The target was bacterial 4-hydroxy-3-methylbut-2-enyl diphosphate reductase.

Target sequence: MIEVIIAEDTGFCYGVKRAIDLLNRRLKNKKEVFSLGPVIHNRLVGKELKGKGLKIVENPSQIKSELLVRCHGLHPVLIEEARKRKIKIIDATCPFLRMVQRRIRYLVANGYRVIIVGDSNHPEVKALAGFAHDEAIIIDKSSKFKVKSLEFKKVGVVGQTTINTREYHRIVTGLYKKLKPEEFLVFNTICKITEKRQREVGYLSRKVNFFLVLGSKESSNTRTLFELCRKKRPSFLIEEPSQIKEEWFTPIRDKSLTEPEGKVRVGLLSGTSTPGWLVKETADTLAKLN

Starting minibinder sequence: SAADALSADAQDSLYILLRAAAEIRREKPPSVSRFYLDPDADVRRLSDDELERAVAELARRVFAEMGVPIDDRGGGVRVRVERGVVEVRLFS

Predicted structure:
Amino acid sequence: MIEVIIAEDTGFCYGVKRAIDLLNRRLKNKKEVFSLGPVIHNRLVGKELKGKGLKIVENPSQIKSELLVRCHGLHPVLIEEARKRKIKIIDATCPFLRMVQRRIRYLVANGYRVIIVGDSNHPEVKALAGFAHDEAIIIDKSSKFKVKSLEFKKVGVVGQTTINTREYHRIVTGLYKKLKPEEFLVFNTICKITEKRQREVGYLSRKVNFFLVLGSKESSNTRTLFELCRKKRPSFLIEEPSQIKEEWFTPIRDKSLTEPEGKVRVGLLSGTSTPGWLVKETADTLAKLN
Amino acid sequence: SAADALSADAQDSLYILLRAAAEIRREKPPSVSRFYLDPDADVRRLSDDELERAVAELARRVFAEMGVPIDDRGGGVRVRVERGVVEVRLFS
Repeated sequence: MIEVIIAEDTGFCYGVKRAIDLLNRRLKNKKEVFSLGPVIHNRLVGKELKGKGLKIVENPSQIKSELLVRCHGLHPVLIEEARKRKIKIIDATCPFLRMVQRRIRYLVANGYRVIIVGDSNHPEVKALAGFAHDEAIIIDKSSKFKVKSLEFKKVGVVGQTTINTREYHRIVTGLYKKLKPEEFLVFNTICKITEKRQREVGYLSRKVNFFLVLGSKESSNTRTLFELCRKKRPSFLIEEPSQIKEEWFTPIRDKSLTEPEGKVRVGLLSGTSTPGWLVKETADTLAKLN
Repeated sequence: SAADALSADAQDSLYILLRAAAEIRREKPPSVSRFYLDPDADVRRLSDDELERAVAELARRVFAEMGVPIDDRGGGVRVRVERGVVEVRLFS
């Protein structure tokens, strides 16, 4: 018997919802709206937006009429180039991320060496680096600290908004111990919604046998959430309910979780790009396996 | 207590970065180290003085837990708030 426990915070985060609402309002007037890269890492929602007139392009020269700056932000050089071409900018940069961009501007203006803790391949980090004129040092969890301490007297640190909070803390303290700069400015840049969802993994792990994480493998917050779940309980990452396999529950039923009534408790979480209706549909699908 | 004016989410967020500050304070930094803490958007709107008192109390709890207690006069740590932005400064 499967009991579904849905995380308290699921579905679109505020920033994603805001971006989609802005985009839909522009598309409602039958305008073409361009984006450099995917607006959302959800196949179903992405297909709907494309059908309404969203044009996803890879080359800035392909941008015409209107450009949506997605919630990950965009490199400021690209924004300025679009403005010079008289392209209308619809700026859906997440408000939390905009604060991080402002912190980087402050650090640069005051002569600090900027360190960005995050994934150098992620569009958010690439955009953030642009606010430091592409001169920031980028540290991810796999990087060794190969920075000469004598070269940095004034150091400022920001993190990717989806980084795990304990990991950010560890990297920050390690940077200080290695660099021992004269000035060390550290900004709390982790999105509160992301932090809340990550923190809930610990609470749920005490109540569930098994995690299902709903979202895209391409989403940083989803992958981080999934990795945290895997450290606590058996876990699967799915993009939609059709990917649920009944065989996942067979080993648990036969060998492990002897609840008084033979229940298997499944914790259901989602990334920030997953719509709420898909979370509900997934919960309903799990309930039908009874 | 003054820290109770912060939401549970705000306290948890600040807790993590205050632990980082305490770890660095243990190293006896040779100069000023600054941590800027942005308040949670869902926290009650507090005056700068109220927010400063709340964060200062939370910092005292966290530093004590880490074995680096600070007294009421701020021995090597100072919390300041200006326009809702929290700064935690460390001194040698």

All structures and binding effects described here were computed and are not experimental findings.

The first variant combined I24F, E27S and P29I. In the binder, helical I24 had rested on target Y176 and F184, E27 had lain against target K177, and loop residue P29 had grazed target Y176. The variant was predicted to bind far less tightly than the parent sequence, the best design so far. No reliable complex emerged, so the cause remained uncertain, although phenylalanine may have crowded the target's aromatic rings.

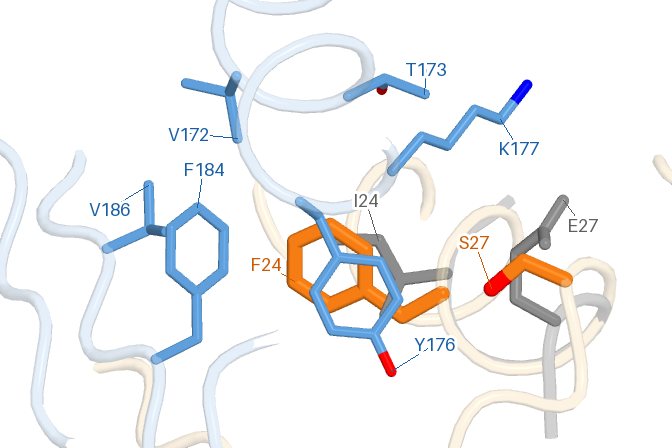
I24F and E27S near target Y176, K177 and F184, with old side chains in gray, new ones in orange and target residues in blue. Each close-up shows one of several predicted models, with close polar atoms joined by dashes; the text follows the consensus of the predictions, so the two can differ.

The starting design next received S13R, V32K and F35V. Binder S13 had hydrogen-bonded to target N188, K192 and E195, while on the binder's first strand V32 had skimmed target E182 to F184 and F35 had covered F184 and V186. With these mutations installed, the binder was expected to be greatly inferior. Its placement could not be modelled with confidence. Lost hydrogen bonds and a smaller hydrophobic side chain were both plausible causes.

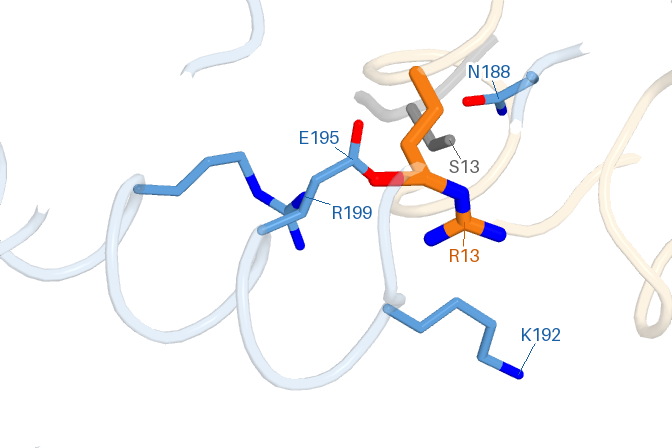
S13R beside target N188, K192, E195 and R199.

D12R and A20S altered helix residues that had contacted target R199 and H169, respectively. Predicted binding held steady. Binder S20 remained against H169, whereas R12 brought a like charge close to R199, and binder S13 lost its hydrogen bond to target K192. Serine was apparently small enough to replace alanine, and any repulsion carried little net cost.

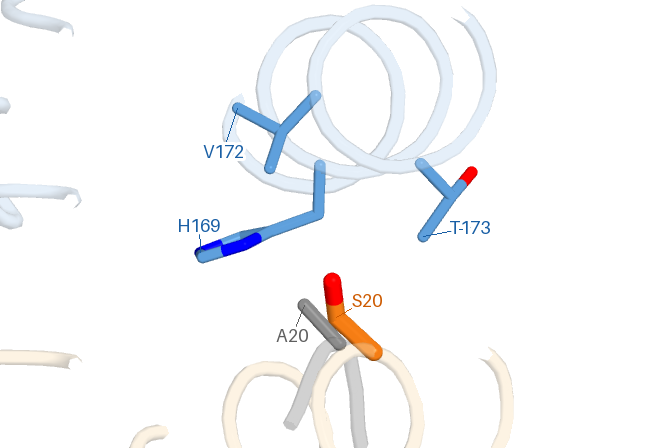
A20S with target H169, V172 and T173.

In the L17Q, D38A and E82R variant, the mutated residues had played different roles: L17 had brushed target N188, D38 had formed a salt bridge with target R103, and E82 had no lasting contact. This variant was predicted to bind less tightly than the parent sequence. The binder adopted a different pose, with Q17 against target L185 and V186 and hydrogen-bonded to the V186 backbone, A38 on target F187, and R82 still unengaged. The rearrangement obscured which mutation was responsible.

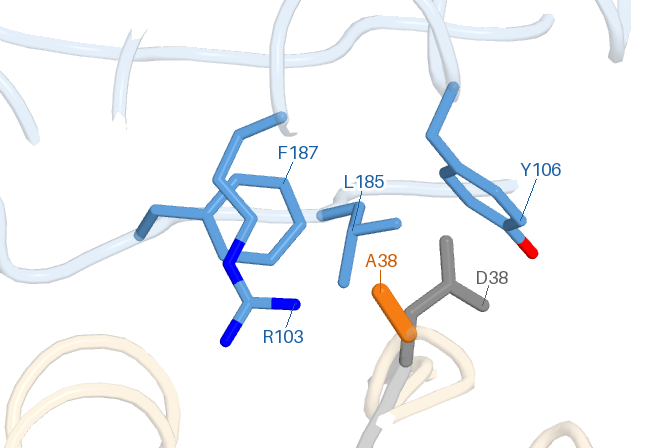
D38A near target R103, L185 and F187, with the old binder superimposed on the new pose.

R19Y and A20Y placed tyrosines side by side in the binder helix, where R19 had made no persistent contact and A20 had faced target H169. The resulting binder was expected to be far inferior, and no dependable pose was obtained. Since serine had been tolerated at position 20, the likeliest explanation was a lack of room for a large ring.

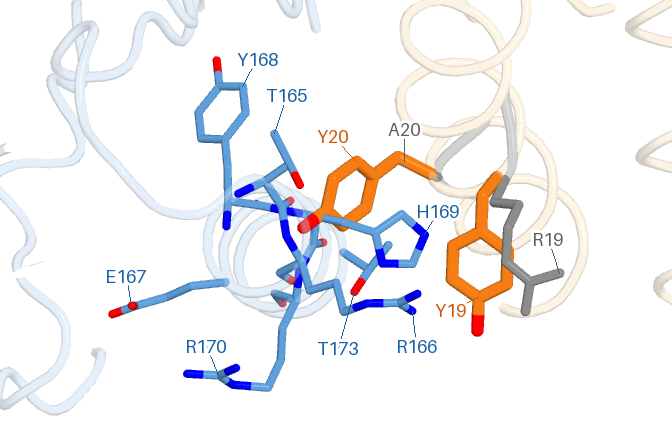
A20Y and R19Y near target R166, H169 and T173, with the variant superimposed on the earlier design's pose.

S13Y and I16F replaced the serine bonded to target N188, K192 and E195 and the isoleucine lying on target T165 and H169. Computed binding deteriorated. In a shifted pose, binder Y13 reached target V186 and N188, hydrogen-bonding to the V186 backbone, and F16 retained only H169. Binder E27 gained a salt bridge to target K180, but D9 lost its bridge to target K196 and approached the like-charged E195. The added bulk probably displaced the helix.

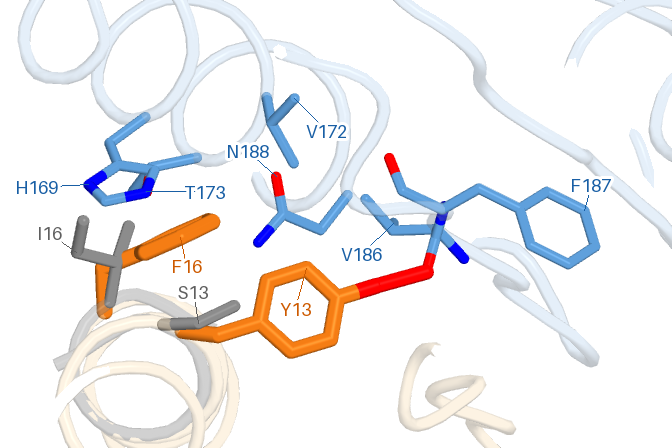
S13Y and I16F near target H169, V186 and N188, with the old binder superimposed on the new pose.

P30M, V32N and S33L changed a stretch of binder loop and strand that had only lightly touched target Y176 and E182 to F184. The variant was predicted to bind less tightly than the parent sequence. Binder L33 settled onto target Y176 and F184, but M30 and N32 remained marginal, and the salt bridge from binder D9 to target K196 disappeared. These contacts did not clearly explain the decline.

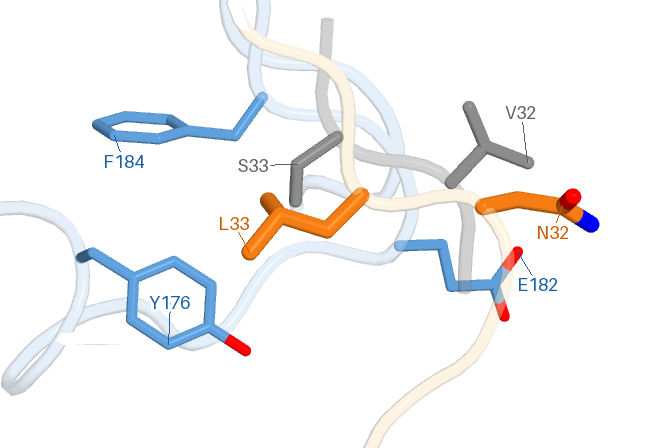
S33L and V32N with target Y176, E182 and F184.

R25A and L37D removed a helix arginine with no stable target contact and a strand leucine that had just reached target N188. With the pair installed, the binder was expected to be far superior, and it became the parent sequence. Binder D37 hydrogen-bonded to target N188 and formed a salt bridge with K192, while A25 stayed out of contact. Binder V32 gained backbone pairing with target F184, although D38 lost its bridge to target R103. Aspartate plausibly suited this polar, basic patch better than leucine, but its effect was not isolated from R25A.

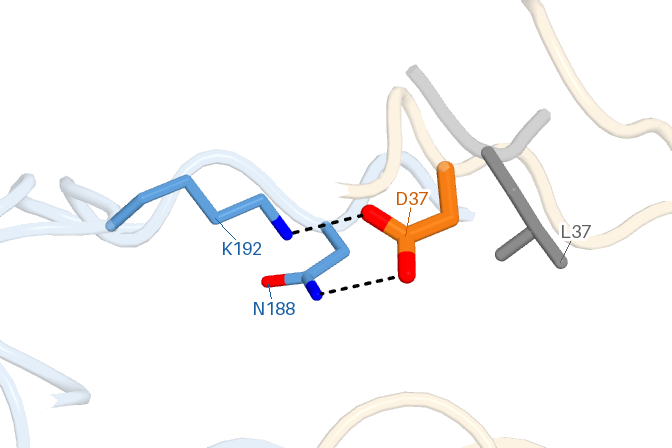
L37D beside target N188 and K192.

D12A, R34F and F35W were introduced on this new background. Binder D12 had formed a salt bridge with target R199, and F35 had rested on target V186. Binder R34 had bonded to target Y112 and E183 and paired its backbone with F184 and V186. Predicted binding improved, and all three mutations were carried forward.

Binder A12 stayed against R199, but the strand contacts were reorganized. Binder F34 now packed against target H169, V172 and V186, while W35 lay on F187 and paired its backbone with V186 and N188. Binder S33 took over the pairing with F184 and V186, D37 moved to target M99 and R103, and E27 gained a salt bridge to target K180. The strand thus appeared to have slipped by one residue. Because side chains alternate faces along a strand, this would have turned position 34 toward a largely hydrophobic site suited to phenylalanine, although no single mutation could be credited.

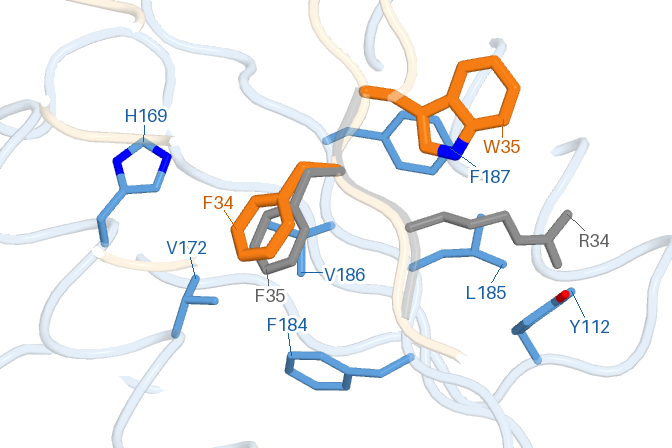
R34F and F35W with target H169, V172, V186 and F187.

The next variant carried S13Q, I24L and E27M. In the parent sequence, S13 had hydrogen-bonded to target E195, I24 had contacted target T173 and Y176, and E27 had spanned target Y176, K177 and K180. It was predicted to bind about as tightly as the parent sequence, which was retained. Binder Q13 and L24 preserved their predecessors' contacts, and M27 lay along the same residues without the salt bridge. Nonpolar contact with the long lysine side chains may have substituted for the charge pair.

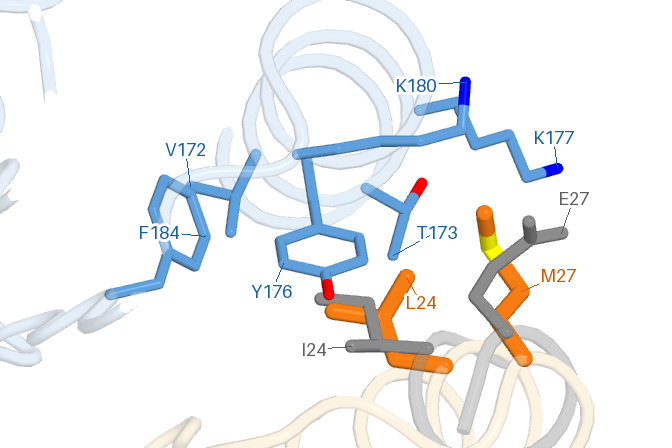
E27M and I24L near target T173, Y176, K177 and K180.

I16P, P30S and W35F affected the binder's contacts with target T165, R166 and H169 (I16), E182 (P30) and V186 to N188 (W35). The mutated binder was expected to be equivalent. Binder P16 lost H169, S30 hydrogen-bonded to the backbone of target E182, and F35 kept the strand pairing while covering target L185 and F187. A smaller ring seemed sufficient at position 35. The tolerance of proline, which usually disrupts helices, went unexplained.

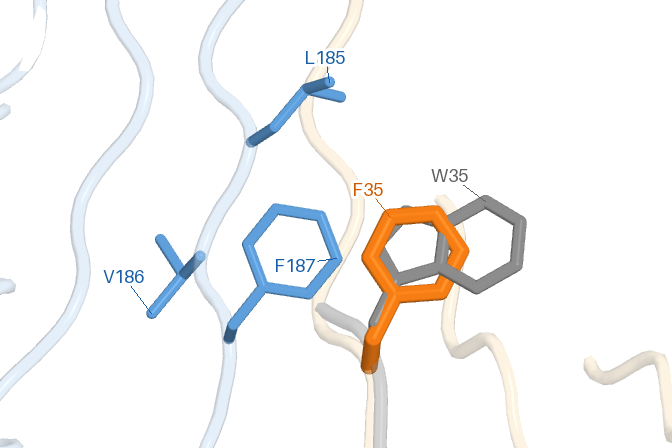
W35F against target L185, V186 and F187.

E27W, P29V and W35Y replaced the glutamate bridged to target K180, the proline on target Y176 and the tryptophan on target F187. Computed binding was essentially unchanged. Binder W27 lay against target K177 and K180, V29 kept Y176, and Y35 behaved as phenylalanine had. This suggested that position 35 accepted various aromatic rings and that position 27 needed no charge.

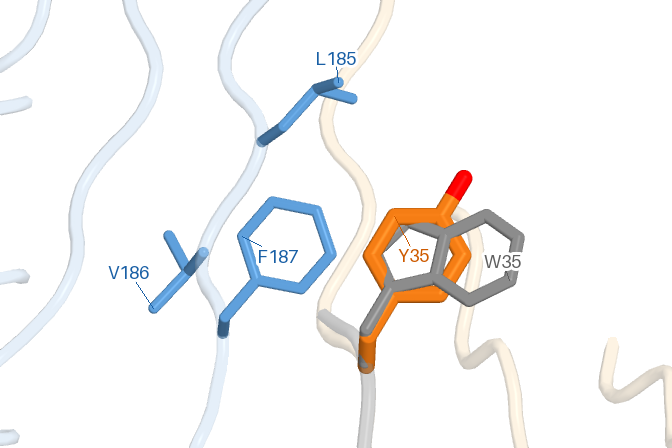
W35Y against target L185, V186 and F187.

A12V and V32R enlarged the binder alanine beside target R199 and the valine seated on target Y176 and F184. The variant was predicted to bind far less tightly than the parent sequence. Binder V12 kept its contact, whereas R32 left F184 and hydrogen-bonded to target Y176 and the backbone of K180 and P181. Neighbouring binder residues E23, P29 and P30 also lost packing. The new hydrogen bonds probably failed to repay the lost hydrophobic fit, though A12V could have contributed.

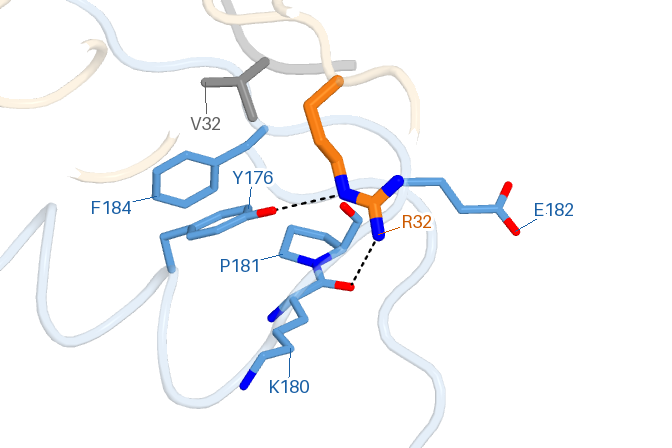
V32R among target Y176, K180, P181, E182 and F184.

S31N, S33L and Y36R all fell on the binder strand, where the serines had paired through their backbones with target F184 and, for S33, V186, and Y36 had touched target N188. With these installed, the binder was expected to be equivalent. Those contacts survived and L33 added target L185, while binder F34 lost target H169 and D37 its bridge to target R103. Pairing through the main chain probably made these positions permissive.

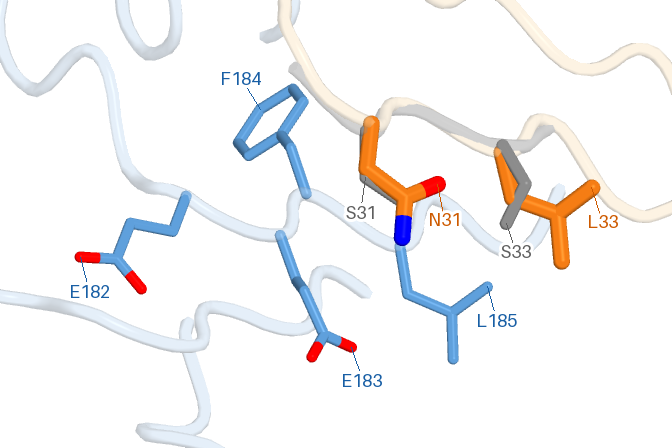
S33L and S31N along target E182, E183, F184 and L185.

L17T and I24A shortened helix side chains that had packed against target H169 and against T173 and Y176, respectively. Predicted binding deteriorated sharply, and the model found no convincing complex. Stripping hydrophobic surface from the helix face was the probable cause, consistent with the earlier tolerance of leucine at position 24, but the mutations were not tested separately.

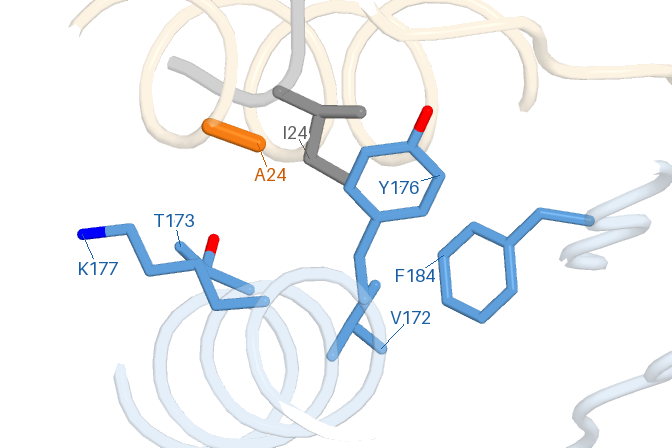
I24A near target T173, Y176 and F184.

A20T and D42Y changed the binder alanine facing target H169 and a loop aspartate without a consistent partner. The variant was predicted to bind about as tightly as the parent sequence. Binder T20 kept H169 and Y42 remained unengaged, although L17 and E23 lost some packing on the target helix. Threonine, like serine, seemed small enough to fit.

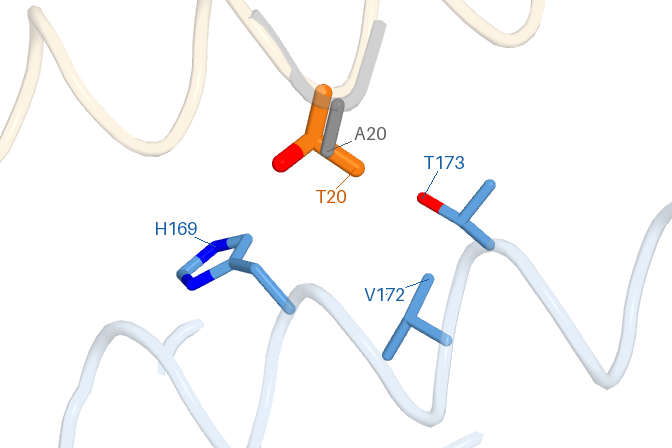
A20T with target H169, V172 and T173.

The best design overall therefore carried D12A, R25A, R34F, F35W and L37D. Its interface was modelled with confidence, and it was predicted to bind far better than the starting design.

Final sequence: SAADALSADAQASLYILLRAAAEIAREKPPSVSFWYDDPDADVRRLSDDELERAVAELARRVFAEMGVPIDDRGGGVRVRVERGVVEVRLFS

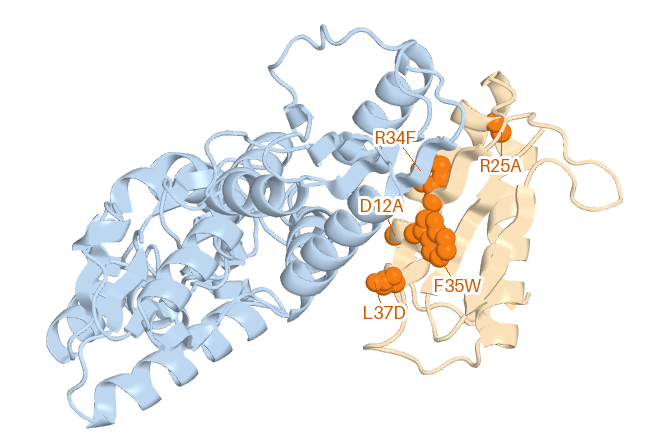
The final complex, with the target in pale blue, the binder in pale orange and side chains differing from the start as orange spheres.

Taken together, the predictions favored a binder that laid a helix along target T165 to K177 and paired a strand with target F184 to N188. On the strand, they favored valine at position 32 against target Y176 and F184, phenylalanine at 34 against H169, V172 and V186, an aromatic ring at 35 over F187, and aspartate at 37 near a basic target residue, ultimately R103. On the helix, they favored leucine at 17 and a small residue at 20 against target H169, with isoleucine or leucine at 24 against T173 and Y176. Binder D9 and E23 supplied salt bridges to target R199 and K177, while positions 27, 31, 33 and 36 accepted varied side chains. The changes to avoid, each inferred from combined mutations, were aromatic bulk at 13, 16, 20 or 24, polar residues at 17 or 32, and truncation at 24.